A histidine sits midway along a strand of this response regulator from Burkholderiaceae, with helices and acidic side chains on either side. That surface is the site for the nanobody followed here. Every structure and binding outcome below is computed by a prediction model, and none is measured.

Target sequence: MKVLFVDDQRDLADMMADLASGLGHETHCAYDGATALECTSREAFDIVIVDISLPDFNGEELCRLIRKGRSKKAQLIALTGHRDLSKQADLSVFDSRFLKPITVRQLRGILDRS

Starting nanobody: EVQLVESGGGLVQPGGSLRLSCAASGSVSGIIKKAWYRQAPGKGRELVAGITSGGSTNYADSVKGRFTISRDNAKNTLYLQMNSLRPEDTAVYYCAFQLLRGGGRYRTQYWGQGTLVTVSS

Backbone model:
Amino acid sequence: MKVLFVDDQRDLADMMADLASGLGHETHCAYDGATALECTSREAFDIVIVDISLPDFNGEELCRLIRKGRSKKAQLIALTGHRDLSKQADLSVFDSRFLKPITVRQLRGILDRS
Amino acid sequence: EVQLVESGGGLVQPGGSLRLSCAASGSVSGIIKKAWYRQAPGKGRELVAGITSGGSTNYADSVKGRFTISRDNAKNTLYLQMNSLRPEDTAVYYCAFQLLRGGGRYRTQYWGQGTLVTVSS
């Protein structure tokens, strides 16, 4: 699988990428929304895992733009902040959502569903 | 851009040894990790061995004690010493480098085209 992690918290993005890489996947990280949009327009990723709270983009808007590029068929996964369990954001543009930080079991489950 | 070229694959008898090399050229700054993967016929790709920029190594359980990853940073070359080879080690072996790009805003991964290792009597 070709996987992109999008999170401005570099340590979290890197940790997820390292776990997926150890499972044999090709992994990439973008640490802001502009970079994520750039690479998803140039390449077709199988899975894009996006932090909703990016410094430069609304995560919903980023997802909609990704759907117009070369990664339009990617599984889009939203990651939400730990304090926002009751938050009523419109995340319907994503295929699924998880609370940060995701567990190894959750990440493995995401990568297996593709 | 980085180009990775594997070499050293071939036909070898069970119990034999091979040394794979991966030569990197192009823009090789910003390397975080280097690794060897393999893909056997009809199977998914699996991690074989990895080495971080700081020198920490890791191995798949199936190759521990038989395979050794090493590097020559001056030559931008990654090695995999494979000893006590078994038929189940038959696969295409790929090297992969992970690098930072875009002023550190993007972490990316480059792959070689692969080198075939066949272990058969």

Numbering runs sequentially along each chain, without an antibody scheme. The binder's CDR3 lies along the target strand that carries the histidine, H28, and the backbones of binder R105 and R107 pair with those of target Y31 and C29. Binder K33, in CDR1, reaches target D18 on a neighbouring helix, while framework residues Y37, L47 and W111 meet the target between S21 and E26. All substitutions are in the binder, and the starting design is the first running best.

Trial 1 is L100V + R107Y, both in CDR3. L100 only grazes target Y31, whereas R107 forms salt bridges with target D14 and D18 and rests against C29. The variant badly underperforms in silico, and no reliable bound arrangement emerges. Tyrosine cannot supply a positive charge to the two aspartates, which is the likelier cause, although the substitutions are not separated.

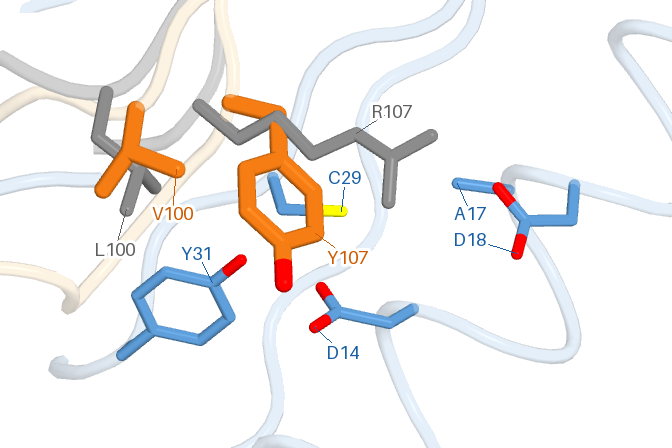
R107Y and L100V overlaid on the earlier pose near target D14, D18 and Y31, with old side chains gray, new ones orange and target residues blue. Only one of the repeated predictions is pictured each time, with dashes for its possible hydrogen bonds; only those that persist from model to model count as bonds in the text.

Trial 2, K33R + R107V, changes both binder residues that form salt bridges with target D18. Predicted affinity is far lower, and the nanobody cannot be placed with confidence. Position 33 keeps its charge, so suspicion falls mainly on valine, which is neutral and too short to reach the acidic helix.

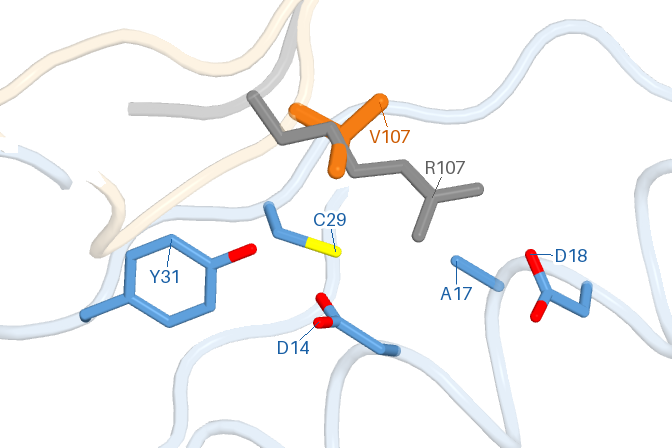
R107V overlaid on the earlier pose, beside target D14, D18 and C29.

Trial 3 makes Q98W + R105M in CDR3. Q98 hydrogen-bonds to target T27, and the R105 side chain has a salt bridge to target D32 and a hydrogen bond to T35. The variant is superior by the score and becomes the running best, carrying both substitutions forward. W98 still bonds to target T27, while M105 keeps the backbone pairing and lies against target Y31, D32 and T35. A flexible nonpolar chain may suit this patch better than a charge does, though tryptophan could share the credit.

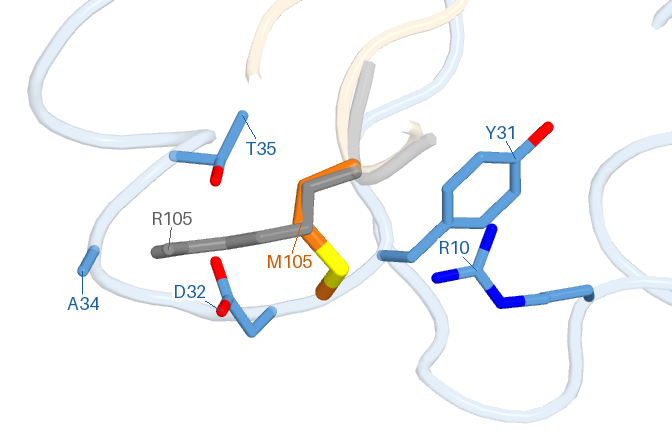
R105M among target Y31, D32 and T35.

Trial 4 is Y106L + R107S. In the running best, CDR3 residue Y106 hydrogen-bonds to target H28 and E43 and nestles against H28, C29, T35 and C39, while R107 holds the aspartate pair. The change is predicted to destabilize the complex severely. Leucine retains only target T35. Serine keeps the backbone bond to target C29 and touches Y31, but makes no salt bridges. Backbone pairing is apparently not enough without the larger side chains.

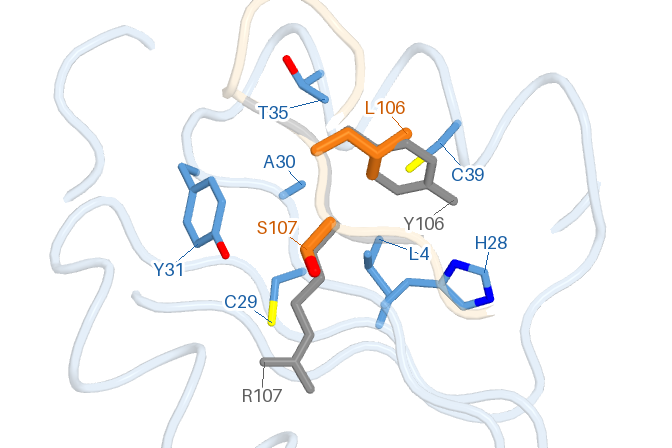
Y106L and R107S with target H28, C29, Y31, T35 and C39.

Trial 5, K33R + Y106M, replaces the lysine paired with target D18 and the tyrosine lying between target H28 and C39. It is far inferior by the score. M106 touches only target C39, R33 finds no steady partner, and binder R107 loses its bridge to target D14, although binder T108 gains contact with H28. Methionine has neither ring nor hydroxyl, and its poorer fit may unsettle the adjacent arginine.

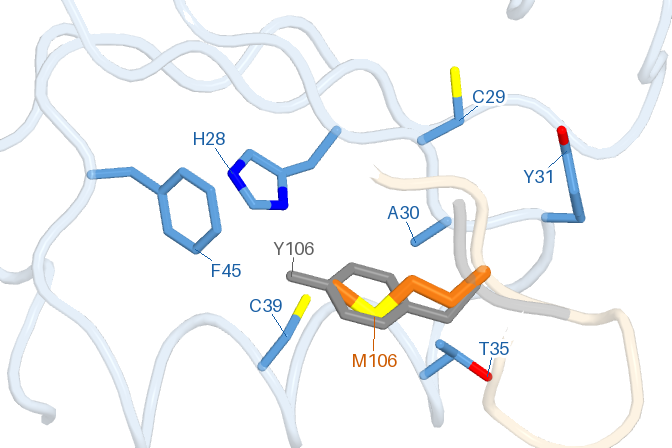
Y106M near target H28, T35, C39 and F45.

Trial 6 is M105W + Y106N, at neighbouring positions that cover target Y31 and D32 on one side and H28 and C39 on the other. Predicted affinity is much lower, with no dependable pose to inspect. Asparagine is probably too small to replace the tyrosine ring, and the bulk of tryptophan may add to the problem.

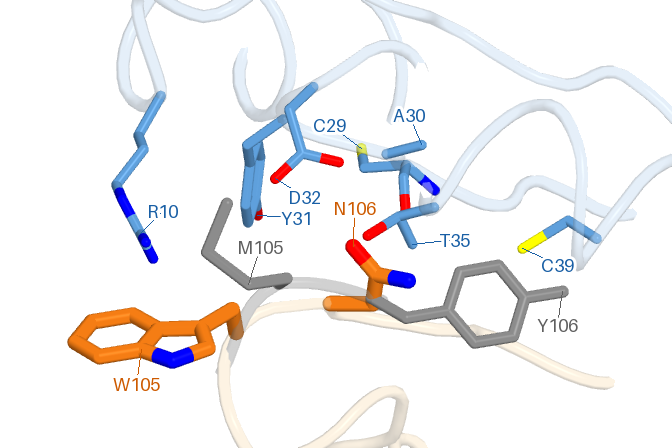
M105W and Y106N with target Y31, D32, T35 and C39.

Trial 7, M105E + R107H, exchanges the methionine lying against target D32 and the arginine bridging target D14 and D18. The variant underperforms in silico by a wide margin, and its position on the target is uncertain. Charge offers a plausible explanation: glutamate brings an acid next to an acid, and mostly neutral histidine does little for the aspartate pair.

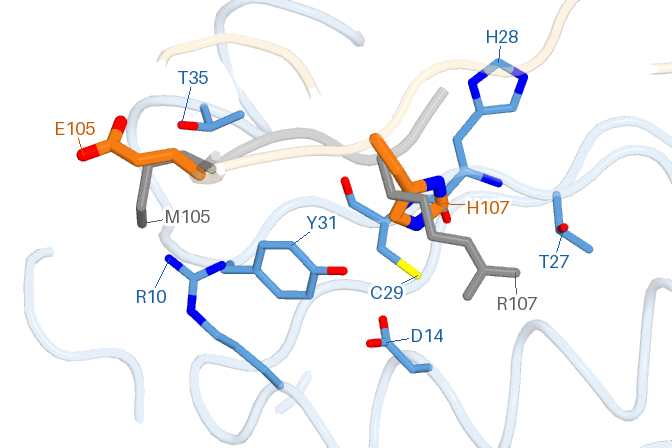
M105E and R107H overlaid on the earlier pose near target D14, C29, Y31 and T35.

Trial 8 is W98Y + R107N. W98 has a hydrogen bond to target T27, and R107 has its salt bridges along with packing against target C29 and Y31. The pair is predicted to destabilize the complex greatly, leaving no trustworthy interface. Asparagine can make hydrogen bonds but lacks the reach and charge of arginine, which probably matters more than the exchange of aromatic rings.

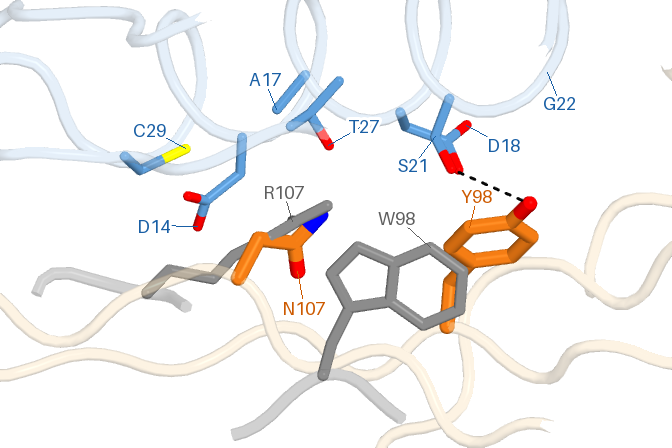
W98Y and R107N with target D14, D18, T27 and C29.

Trial 9 is N58V + M105R. N58, in CDR2, has no stable target contact, and M105 covers target Y31, D32 and T35. The result is far inferior by the score. V58 also stays out of contact. The restored arginine keeps its backbone bond and hydrogen-bonds to target T35, but has neither methionine's packing nor its original salt bridge. That loss may outweigh new packing by binder Y106, T108 and W111, though the contacts hardly explain so large a drop.

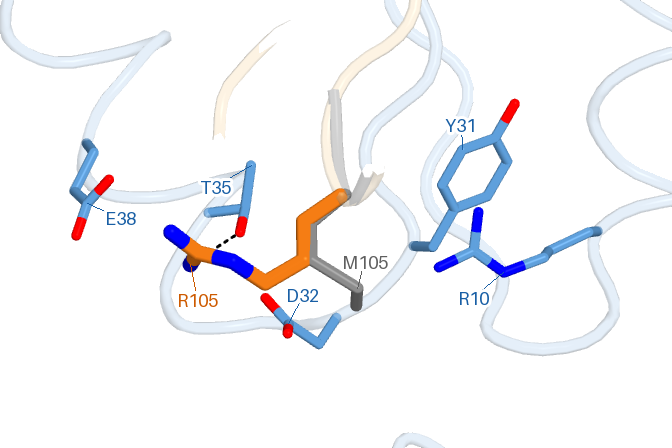
M105R beside target Y31, D32, T35 and E38.

Trial 10, Y106T + R107K, alters the ring against target H28 and the charge facing target D14 and D18. Predicted affinity is far lower, and no convincing complex forms. Keeping a positive charge is therefore insufficient in this combination. Threonine may leave too much space unfilled, or lysine may span two carboxylates less well than the broad guanidinium group of arginine.

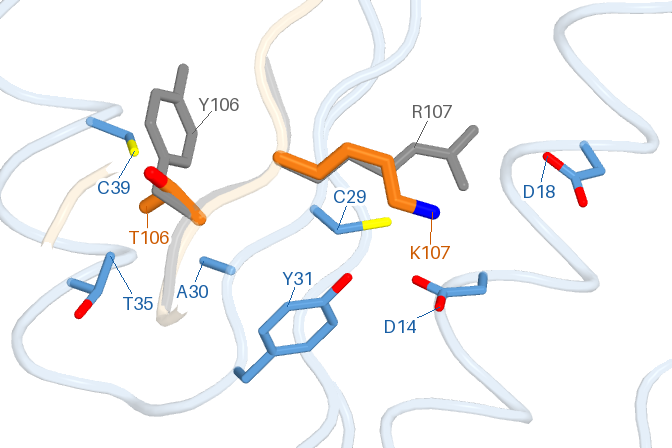
Y106T and R107K with target D14, D18, T35 and C39.

Trial 11 makes Y106H + R107N at the same two positions, whose partners include target H28, C39 and the aspartate pair. It heavily underperforms in silico and yields no reliable placement. A smaller, more polar ring at 106 does not seem able to hold the loop once the charge at 107 is gone, but its own cost is unknown.

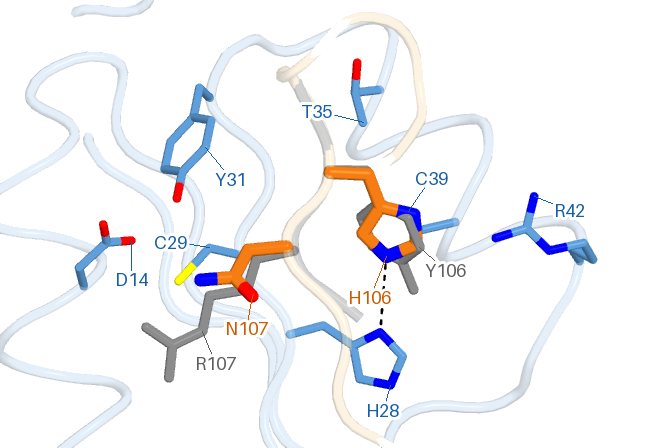
Y106H and R107N near target D14, H28, C29 and C39.

Trial 12 is K33R + L100V, replacing the lysine that pairs with target D18 and the leucine that brushes target Y31. The variant is much inferior by the score. Neither new residue holds a target contact, while binder Q109 gains packing against target T27. The lost salt bridge may contribute, or branched valine may alter the shape of CDR3. These substitutions also appear in trials 1 and 2, so those losses cannot be assigned wholly to position 107.

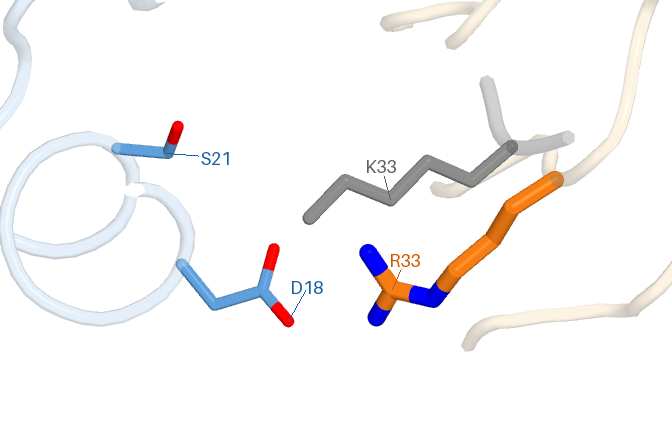
K33R with target D18 and S21.

Trial 13 is L100E + T108S. L100 lies at the edge of target Y31, and T108, also in CDR3, hydrogen-bonds to target H28. Predicted affinity is lower. Serine keeps that bond and packs against the histidine, and binder Y110 gains contact with target E26 and H28, but E100 has no partner. Binder K33 loses its salt bridge, and Q109 its bond to the target T27 backbone. An extra negative charge near an acidic surface is a plausible liability.

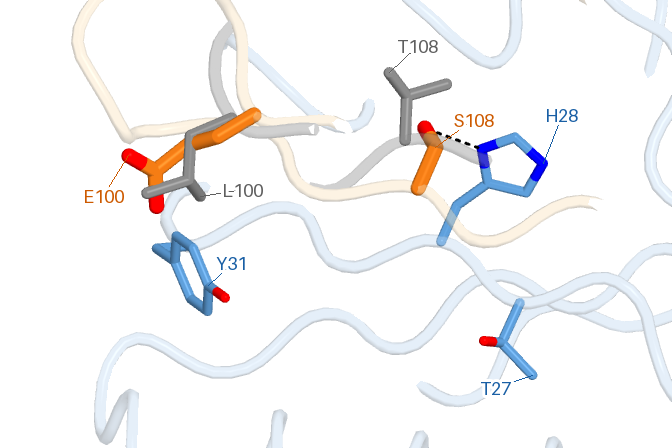
L100E and T108S with target T27, H28 and Y31.

Trial 14, K33R + M105R, puts arginine in place of the lysine at target D18 and the methionine at target Y31, D32 and T35. It underperforms the running best in silico. Here R33 preserves the salt bridge, while R105 keeps only its backbone bond. The missing methionine packing is the likelier cause, in line with trial 9.

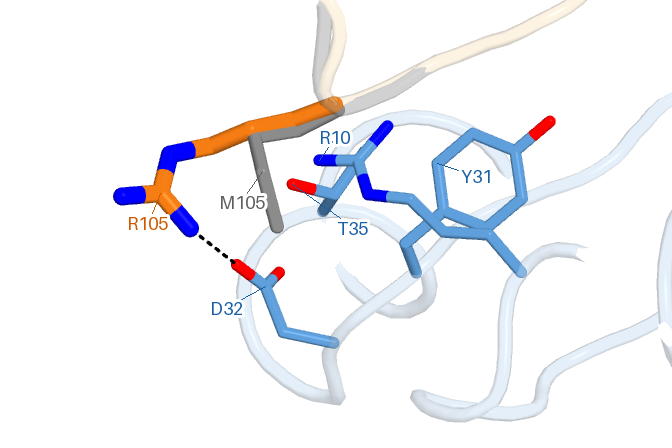
M105R near target R10, Y31, D32 and T35.

Trial 15 is K34Q + T108S. K34, in CDR1, has no lasting contact with the target, and T108 bonds to target H28. The pair is predicted to stabilize the complex, and both substitutions enter the running best. Q34 stays off the interface, while S108 both bonds to and packs against the histidine. Binder Y110 gains target E26, and binder E1 meets target E43 despite their like charges. Binder K33 loses its salt bridge, and Y106 and R107 their packing on target C29.

Dropping threonine's methyl group may let the loop settle closer to the strand. Serine also appears in the unfavorable trial 13, however, so the accompanying substitution matters, and Q34 may help indirectly.

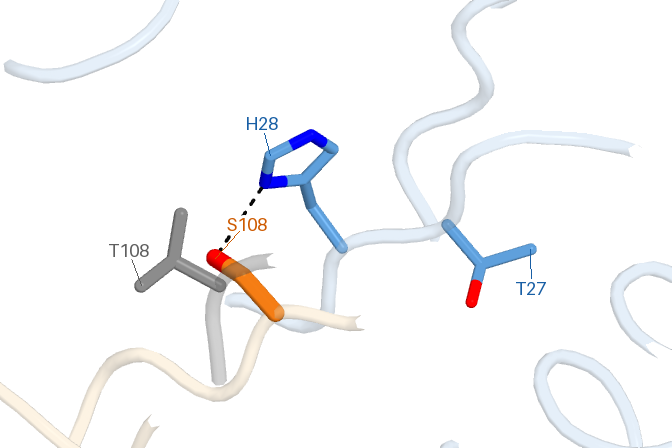
T108S beside target T27 and H28.

Trial 16 makes G104Y + Y110S in CDR3. The G104 backbone hydrogen-bonds to target R10, and Y110 now lies against target E26 and H28. Predicted affinity is far lower, with no credible docked structure. Serine cannot cover the strand as the ring does, and tyrosine may crowd a turn suited to glycine. Either could be responsible.

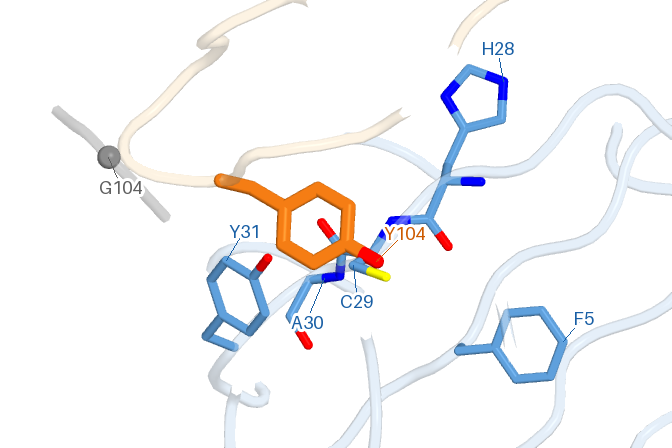
G104Y overlaid on the earlier pose, with target H28, C29, A30 and Y31.

Trial 17, G104L + M105Y, changes the glycine bonded to target R10 and the methionine over target Y31, D32 and T35. It is inferior by the score. Both backbone bonds survive and tyrosine touches the same residues as methionine, so the contacts do not explain the decline. The loop may simply prefer the more flexible original pair.

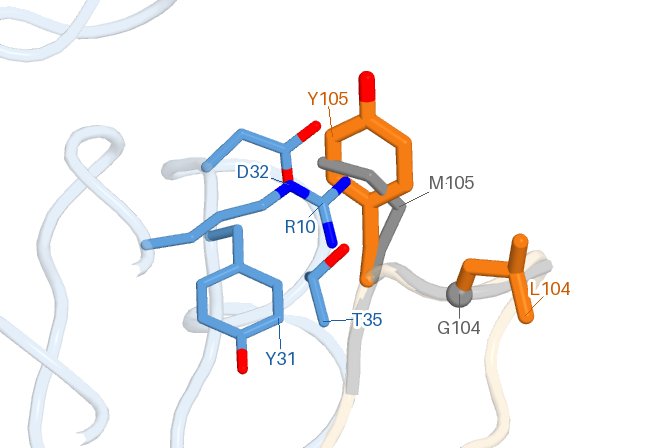
G104L and M105Y with target R10, Y31, D32 and T35.

Trial 18 is Y106S + Q109R. Y106 bonds to target H28 and also rests on T35 and C39, while Q109, in CDR3, bonds to target S21 and pairs backbones with T27. The change is predicted to destabilize the complex strongly. R109 keeps both bonds and adds a salt bridge to target D18, but S106 only skims its surroundings, and binder R107 loses contact with target Y31. A new charge pair apparently cannot make up for the missing ring.

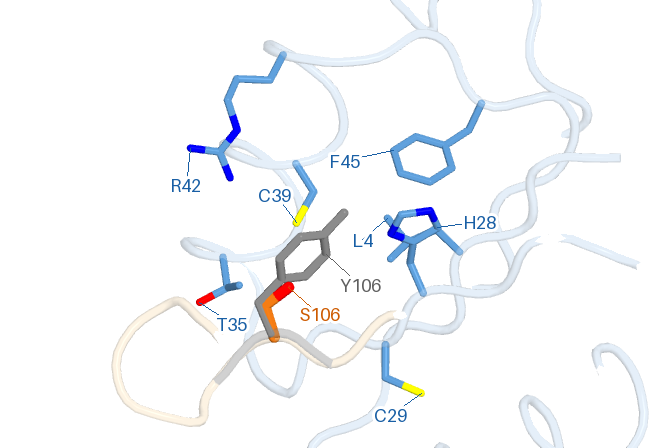
Y106S among target H28, C29, T35 and C39.

Trial 19, M105R + S108V, replaces the methionine covering target Y31, D32 and T35 and the serine bonded to target H28. The variant greatly underperforms in silico. R105 retains only backbone pairing, and valine touches the histidine but has no hydroxyl to bond with it. Binder E1, Y110 and W111 also lose contacts, although Y106 regains target C29. Both substitutions probably contribute.

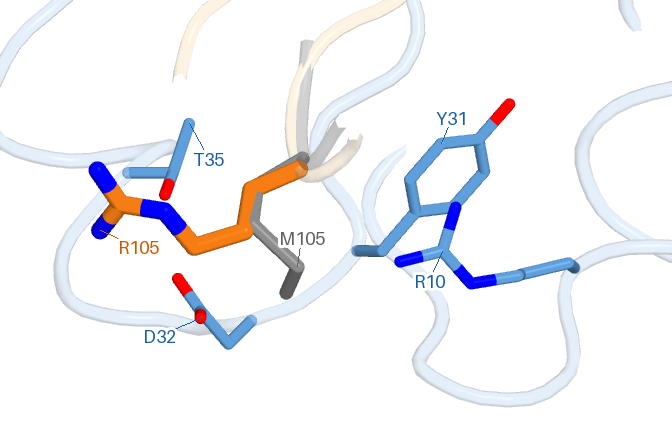
M105R with target R10, Y31, D32 and T35.

The overall best is the design from trial 15, which carries K34Q + Q98W + R105M + T108S. Its predicted affinity is far higher than that of the start, and its interface is modelled with confidence.

Final nanobody: EVQLVESGGGLVQPGGSLRLSCAASGSVSGIIKQAWYRQAPGKGRELVAGITSGGSTNYADSVKGRFTISRDNAKNTLYLQMNSLRPEDTAVYYCAFWLLRGGGMYRSQYWGQGTLVTVSS

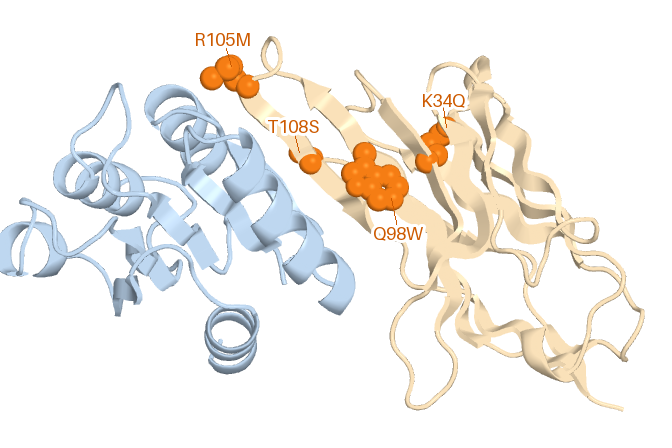
The whole final complex, with the target pale blue, the binder pale orange and side chains that differ from the start as orange spheres.

For this target, the predictions favor a CDR3 that pairs its backbone with target T27, C29 and Y31, with binder positions 104 to 111 carrying most of the interface. At its centre they favor arginine at 107, spanning target D14 and D18, and tyrosine at 106, bonding to target H28 and filling the space toward T35 and C39. Every variant that replaces either fares far worse, though always with a second substitution present.

Around that core, the preferred binder has glycine at 104, a flexible nonpolar methionine at 105 and a small hydroxyl side chain at 108 facing target H28. Binder Q109 and W111 engage target S21, and the Y110 ring covers target E26 and H28. Binder Q34 and W98 accompany the gains but are not among the final interface contacts, so their own value is unresolved.

The predictions argue against shrinking 106, removing the charge at 107, returning arginine to 105 or adding acidic residues to CDR3. They also give little reason to chase peripheral salt bridges, since both improvements give one up while gaining close packing along the strand and its adjoining loop.